# Designing a minibinder against a DUF952 protein

The target was a DUF952 domain-containing protein from Bacteroidota.

Target sequence, possibly a single domain of the protein: MMLLHHIVTPEWWAKFEGLSHYESETLAQETFIHFSTPEQVEGTLNRFFVGVPRLILLHINQDLLEAELKFESAGDHGVFPHLYGKLNMSAVTQVEVIQPDTDGIWKR

Starting binder sequence: SLYKEVLEYLKERLSKEEFDRMVDEQGPQVMRRMEYARKKGTKKLRRRVLESLIEQVRDLMESGRAPQ

The two are predicted to dock like this:
């Protein structure tokens, strides 16, 4: 199983519970959903989500994705997985609630 | 006030375009995240939140999209 992740707010995620497909908040504007590899999660959290008390971390089986997955450069930050289309829920293997450490910093 | 201090800090570090984008799209989020950091009571966390907000808006301006 090739594991990928998606980071989403609980409020946004709640809109898609029980549906067959998920769309990120920016999918329409960007044409893709942002994913992270397991090694990229902590960095992404600490780049963009400091001061957020709770998030949802999706666990995604790459092999089950319906839409096209591309690994694309994000400048000096490395190569990130981008899903060009909606995320089929059948590829989501775990829905994890995550919170920062007591000092407010994300650790994975 | 915390709000005024946050806005002045961001104005010093962001272009006018970046600042305007942050206020228009991120304003309530900025204050919620800074209030979280204030309640934790550490100067380190407050600085980290500000850095995170700057990173986020600059990434939005660079691509029109966040790399998350």
């Amino acid at each position: 199983m090739m594991l990928l992740h998606h980071i989403v707010t609980p409020e946004w995620w709640a809109k898609f519970e029980g549906l067959s497909h998920y769309e990120s908040e920016t999918l329409a504007q960007e044409t893709f959903i942002h994913f992270s590899t397991p090694e990229q999660v902590e960095g992404t959290l600490n780049r963009f989500f400091v001061g957020v008390p709770r998030l949802i971390l999706l666990h995604i089986n790459q092999d089950l994705l319906e839409a096209e997955l591309k690994f694309e450069s994000a400048g000096d930050h490395g190569v990130f997985p981008h899903l060009y289309g909606k995320l089929n829920m059948s590829a989501v293997t775990q829905v994890e609630v995550i919170q920062p450490d007591t000092d407010g910093i994300w650790k994975r | 006030s915390l709000y005024k201090e946050v806005l002045e800090y961001l104005k010093e570090r962001l272009s006018k375009e970046e600042f305007d984008r942050m206020v228009d799209e991120q304003g309530p989020q900025v204050m919620r995240r800074m209030e979280y950091a204030r309640k934790k009571g550490t100067k380190k966390l407050r600085r980290r939140v500000l850095e995170s907000l700057i990173e986020q808006v600059r990434d939005l301006m660079e691509s029109g999209r966040a790399p998350q």

However plausible they seem, the structures and binding effects described here were computed, never measured.

## Helices 2 and 3 and the target's R47–P53 stretch

Round 1 made the mutation I54V in binder helix 3, where I54 had no lasting contact with the target. It was predicted to weaken binding, so the starting design remained the baseline, the best design so far. V54 also stayed clear of the target, and binder S63 gained a hydrogen bond to target E30. These contacts did not explain the loss.

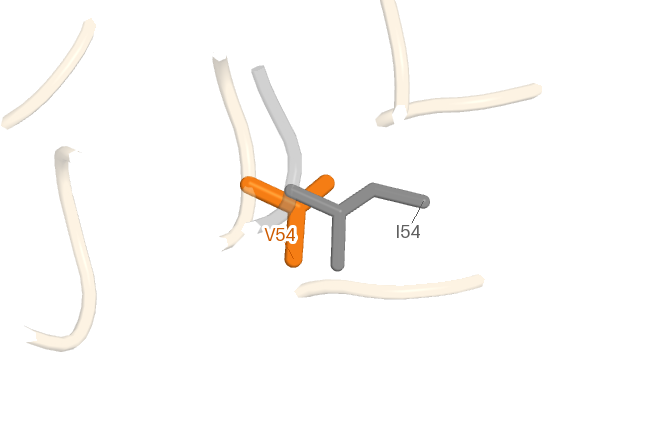
Close-up of I54V, with the old side chain gray and the new one orange; target residues, blue in other close-ups, are too distant to appear. Dashes in these pictures mark polar contacts in a single prediction; the text counts only contacts that most of the models share.

Round 2 combined R33L, S52Y and R65I. Binder R33 hydrogen-bonded to the target backbone at F48 and V50 and lay against F49, G51 and V52. Binder S52 hydrogen-bonded to the target backbone from R47 to V50, while R65 had no steady partner. The variant was far less likely to bind, by the model, and could not be placed reliably. Lost backbone bonds and the bulk of tyrosine were both plausible causes.

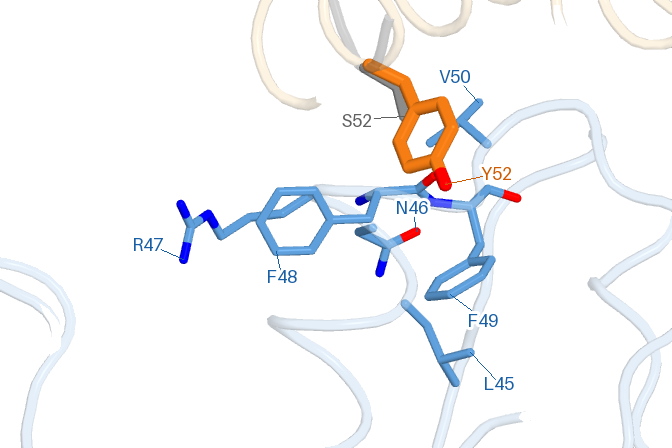
S52Y laid onto the earlier pose, beside target residues L45 to V50.

Round 3 tested Y36R alone, replacing a helix 2 tyrosine that rested on target G51 and P53. This was predicted to impair binding severely, and no dependable pose emerged. Glycine and proline offer a good seat for an aromatic ring, which a flexible, charged arginine probably could not use as well.

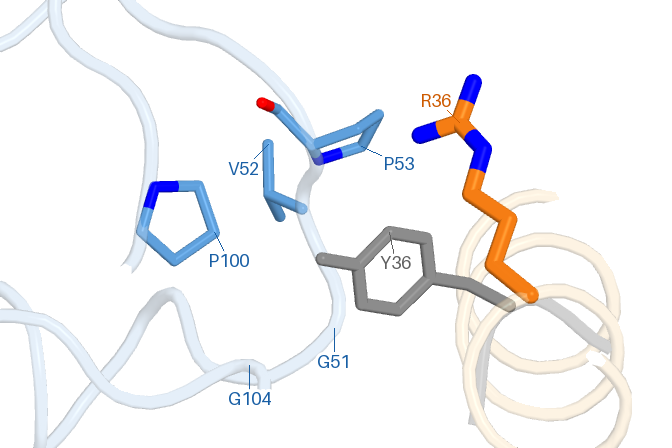
Y36R laid onto the earlier pose, near target G51, V52, P53, P100 and G104.

Round 4 paired S52G, at the serine bonded to the target backbone, with A66L, at a loop position without steady contacts. The pair was predicted to weaken binding greatly, leaving the pose uncertain. Glycine has no hydroxyl and tends to destabilize helices, which made S52G the likelier cause, although it was not tested alone.

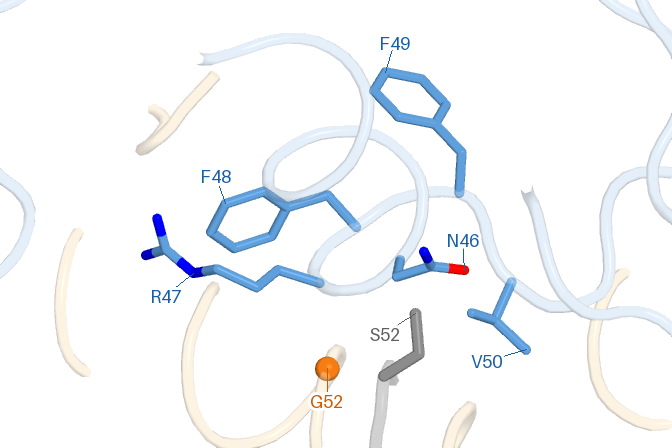
S52G beside target residues N46 to V50.

## The target's E25–E30 loop and the neighboring site

Round 5 introduced L60R late in helix 3, where the leucine had no regular target partner. It was predicted to improve binding and entered the baseline. R60 formed a salt bridge with target E25, lay against T26 and made a backbone hydrogen bond to target Q29. A long, positive side chain apparently reached an acidic patch that leucine could not exploit.

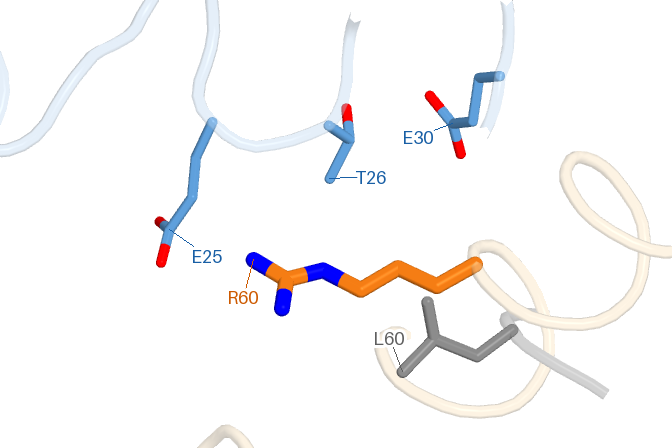
L60R with target E25, T26 and E30.

Round 6 changed helix 2 with R33M and Y36E. R33 had bonded to the target backbone at F48 and V50, and Y36 had covered target G51, P53 and G104. By the model, the variant was much less likely to bind, and it was dropped. No trustworthy pose was found. Methionine cannot donate arginine's hydrogen bonds and glutamate has no ring, so either mutation could have been responsible.

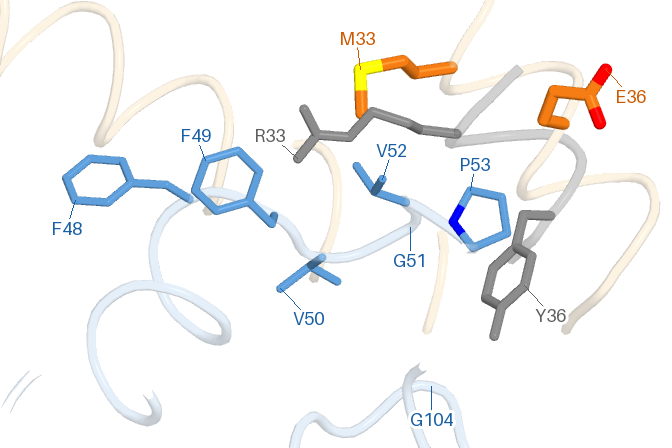
R33M and Y36E facing target F48 to P53 and G104.

Round 7 brought together R21Y, V49A and S52R. Binder R21 only grazed target Q29, binder V49 leaned on target V50, and S52 held the nearby target backbone. The set was predicted to impair binding heavily, and the binder's position was left unresolved. Every variant lacking S52 had now fared this way, suggesting a need for a small hydrogen-bonding side chain, though each carried other mutations too.

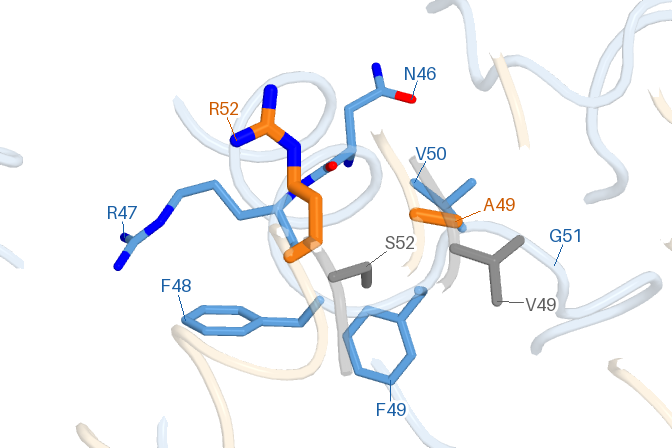
S52R and V49A laid onto the earlier pose, beside target N46 to G51.

Round 8 made Q56M and D59N in helix 3. Both original residues touched target F48, and D59 also sat near the like-charged target E30. Together the mutations were predicted to strengthen binding, and both were kept. M56 contacted target F48 and F49, N59 stayed on F48, and binder R33 lost its contact with F49. Better nonpolar packing, relief of charge repulsion or both may have helped.

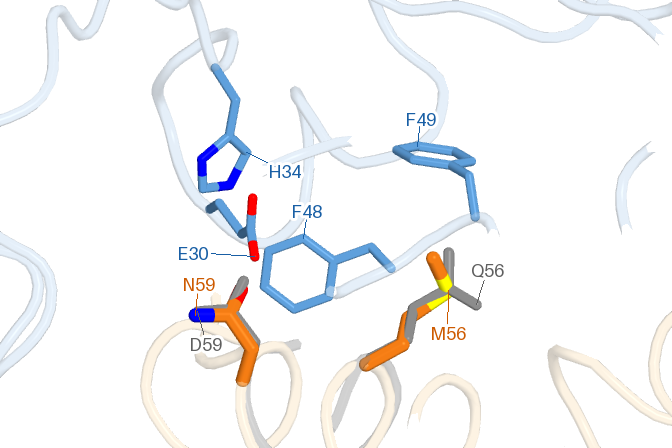
D59N and Q56M with target E30, H34, F48 and F49.

## The rim and the target's V50–P53 loop

Round 9 altered helix 2 with Q26S, Q29E and R32A, all at positions lacking stable target contacts. Predicted binding was essentially unchanged, and the baseline stood. The new residues found no partners either. Binder Y36 lost target G104, and binder M56 lost target F48 and F49, which hinted that those particular contacts were not decisive.

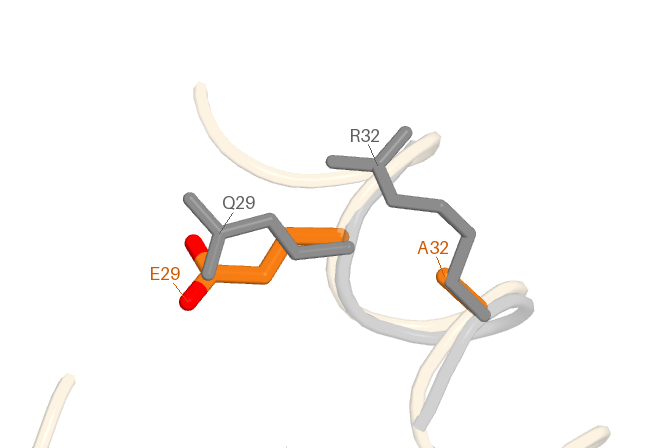
Q29E and R32A, with no target residue near enough to draw.

Round 10 combined Q26S, T42S and S63T. Of the original residues, only S63 engaged the target, touching and hydrogen-bonding to E30. The variant was more likely to bind, by the model, and became the baseline. None of the new side chains held a steady contact, but the pose shifted. Binder R48 gained a hydrogen bond to the backbone of target G104, and binder R65 settled against target E30 and F32. Meanwhile Y36 left G104, and S52 lost its bonds to target F48 and F49. The benefit seemed indirect and could not be assigned to one mutation.

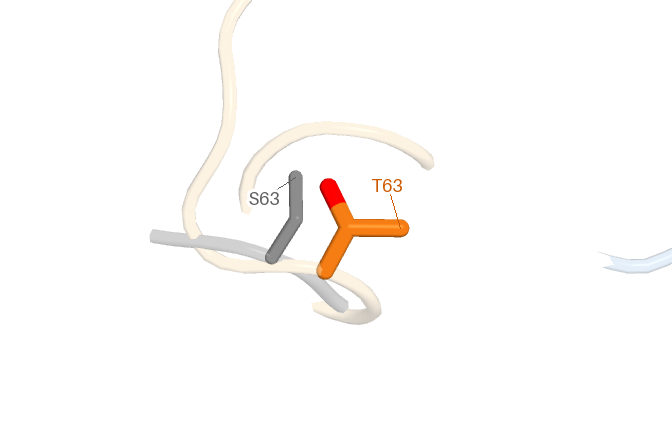
S63T, with the old binder laid onto the new pose and no target residue in range.

Round 11 tried R33V and V49M. R33 had bonded to the target backbone and lain along G51 and V52, while V49 touched target V50. The pair was predicted to weaken binding and was not retained. M49 reached target V50 and G51, and binder R32 met target V52, but V33 had no steady contact. Binder Y36 came off G51 and P53, and binder K40 lost its bond to the backbone of target T102. Valine was probably too short and nonpolar to anchor helix 2, although methionine may have contributed.

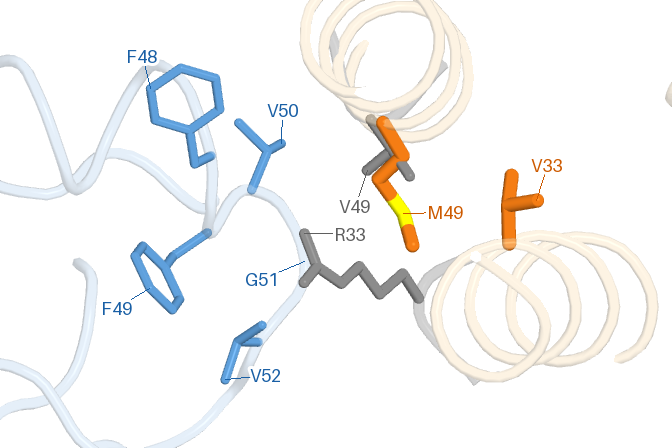
R33V and V49M beside target F48 to V52.

Round 12 revisited Q29E and I54V, at binder positions that had no persistent target contact. This combination was predicted to improve binding, and both mutations were carried forward. E29 just brushed target V52, and V54 remained out of contact. Y36 regained target G104 and S52 its bond to target F48, while R33 lost its bond to target V50. Binder R48 moved from target N46 and V50 to I105. No clear cause stood out, but the contrast with rounds 1 and 9 suggested that these mutations depended on the sequence around them.

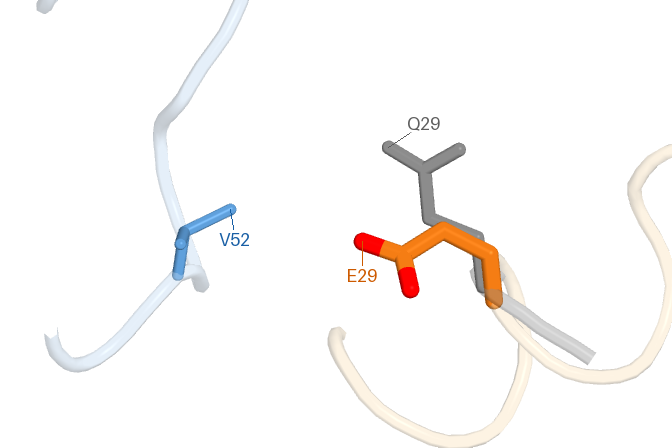
Binder mutation Q29E next to target V52.

## The binder's tail and the helical contact face

Round 13 made R48Q, E55I and T63D. Binder R48 rested on target I105, and T63 skimmed target E30. Binder E55 lay against target R47 and F48, forming a salt bridge with R47. The mutations were predicted to impair binding sharply and were discarded. Q48 and I55 preserved the packing, but the salt bridge was gone and D63 had no steady contact. Losing that charge pair was a plausible cause, as was placing an acid near E30.

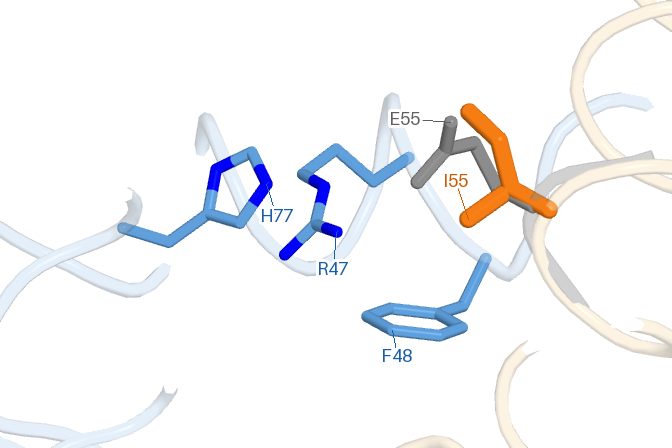
E55I with target R47, F48 and H77.

Round 14 combined Y36Q, R48K and Q68V. Y36 had covered target G51, P53 and G104, and binder R48 had touched I105. In the binder's tail, Q68 lightly met target H34, T44, F48 and F80. By the model, this variant was far less likely to bind. Q36 retained only P53, K48 kept I105, and V68 grazed target E25 and F49. Binder K40 also lost its bond to T102. Removal of the aromatic ring was the leading suspect, given round 3.

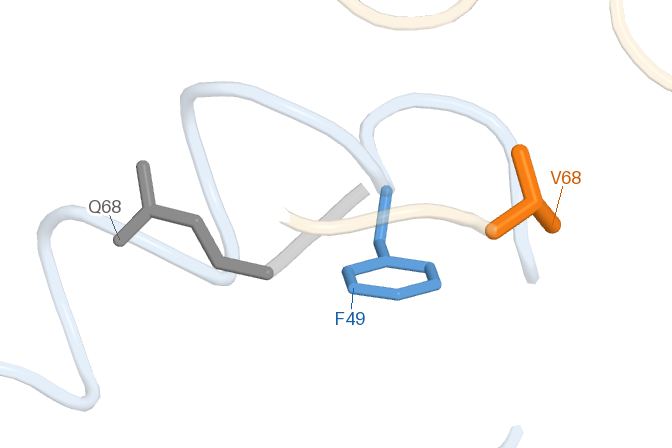
Q68V near target F49, with the old binder laid onto the new pose.

Round 15 introduced V49W, R65S and Q68M. Binder V49 had sat on target V50 and binder R65 on target T26 and Q29, while Q68 made only glancing contacts. The set was predicted to weaken binding greatly. The pose shifted, and the new residues made only faint contact: W49 with target V50 and G51, S65 with A74, and M68 with I7, H34 and F49. Binder R33 lost G51, and Y36 lost G104. Tryptophan may have been too large for its site, though the tail mutations could also have mattered.

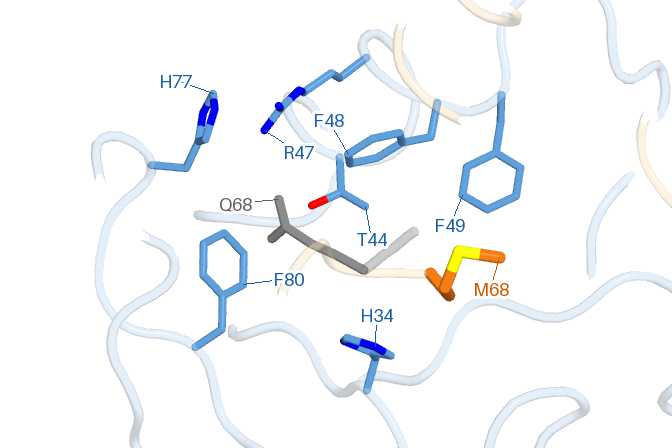
Q68M among target H34, T44, R47, F48, F49, H77 and F80.

Round 16 tested V49I alone, adding one carbon to the side chain that touched target V50. It was predicted to impair binding, so valine stayed. I49 contacted both V50 and G51, and binder R33 recovered its hydrogen bond to V50. The added contacts did not account for the outcome. Since the methionine and tryptophan variants had also lost ground, space here was probably limited.

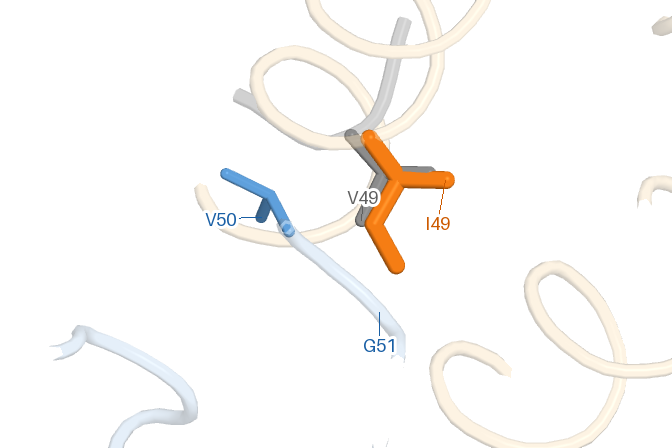
V49I against target V50 and G51.

Round 17 isolated R32A, at a helix 2 arginine with no consistent target partner. The variant was about as likely to bind as the baseline, by the model, and was not adopted. The pose shifted, but A32 made no steady contact either, suggesting that this side chain contributed little.

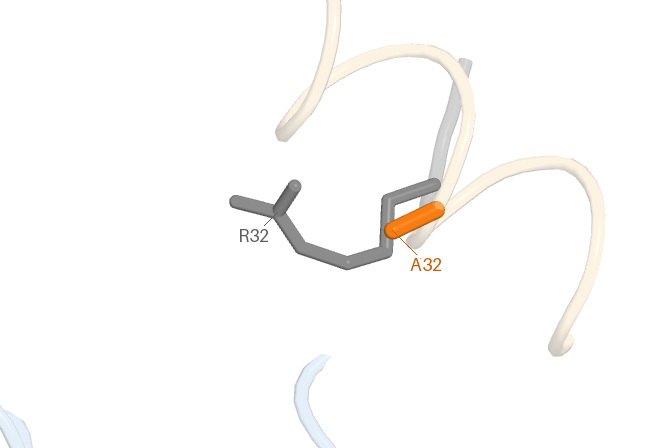
R32A, with no target residue close enough to show.

Round 18 examined Y36E by itself, replacing the ring that lay over target G51, P53 and G104. The mutation was predicted to weaken binding severely. E36 kept only a marginal contact with G51. Binder R48 swung from target I105 to N46 and V50, and R33 bonded to V50 again, evidently without compensating. As with arginine and glutamine, a flexible polar side chain seemed a poor substitute for a broad aromatic face.

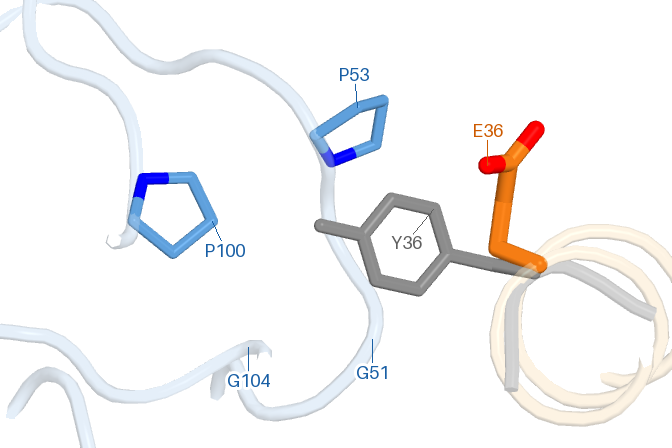
Y36E near target G51, P53, P100 and G104.

Round 19 paired E55R with P67A. E55 had formed the salt bridge with target R47, and both binder residues had touched target F48. The pair was predicted to impair binding, leaving the baseline unchanged. R55 still lay against R47 and F48 and hydrogen-bonded to the R47 backbone, but it brought positive charges together. A67 lost F48, Y36 lost target G104, and binder R48 exchanged target I105 for N46, V50 and G104. Repulsion and the missing proline contact were both credible explanations.

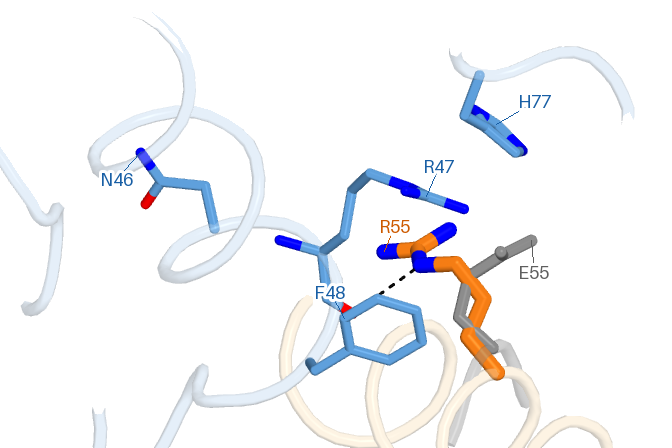
E55R with target N46, R47, F48 and H77.

## The whole interface

The best design was the baseline from round 12, carrying Q26S, Q29E, T42S, I54V, Q56M, D59N, L60R and S63T. By the model, it was far more likely to bind than the starting design, and its interface was predicted with confidence.

Final binder sequence: SLYKEVLEYLKERLSKEEFDRMVDESGPEVMRRMEYARKKGSKKLRRRVLESLVEMVRNRMETGRAPQ

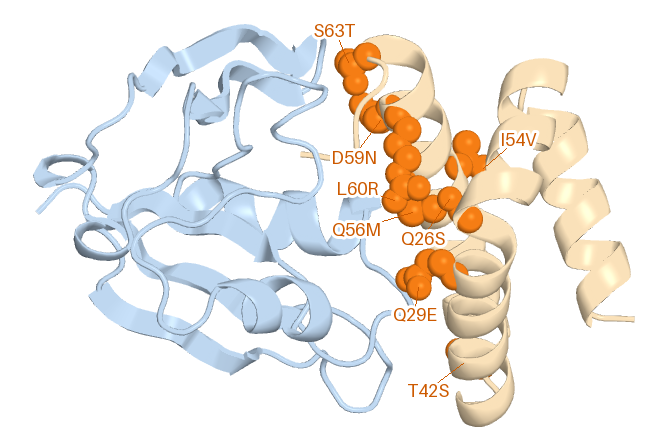
The final complex, with the target pale blue, the binder pale orange and the side chains that differ from the start as orange spheres.

The predictions favored a binder that gripped the target's R47–P53 stretch through backbone hydrogen bonds and close packing. On binder helix 2, that meant arginine at 33 to reach the target backbone and tyrosine at 36 to cover target G51, P53 and G104. On helix 3, it meant a compact valine at 49 against target V50, serine at 52 for the backbone from R47 to V50, and glutamate at 55 opposite target R47. The evidence was most direct for positions 36 and 49, which were mutated alone. Binder K40, L45 and R48 extended the interface onto the target's T102–I105 loop.

Predicted gains came from around this core. Arginine at binder position 60 helped when it reached target E25, and M56 with a neutral N59 helped beside target F48 and E30, although neither R60 nor M56 held a steady contact in the final model. There, the binder's tail placed R65 on target T26 and Q29, and P67 on F48. The predictions argued against replacing the ring at binder position 36 with a flexible polar side chain, enlarging position 49, giving up the hydrogen-bonding groups at 33 and 52, or removing or reversing the negative charge at 55.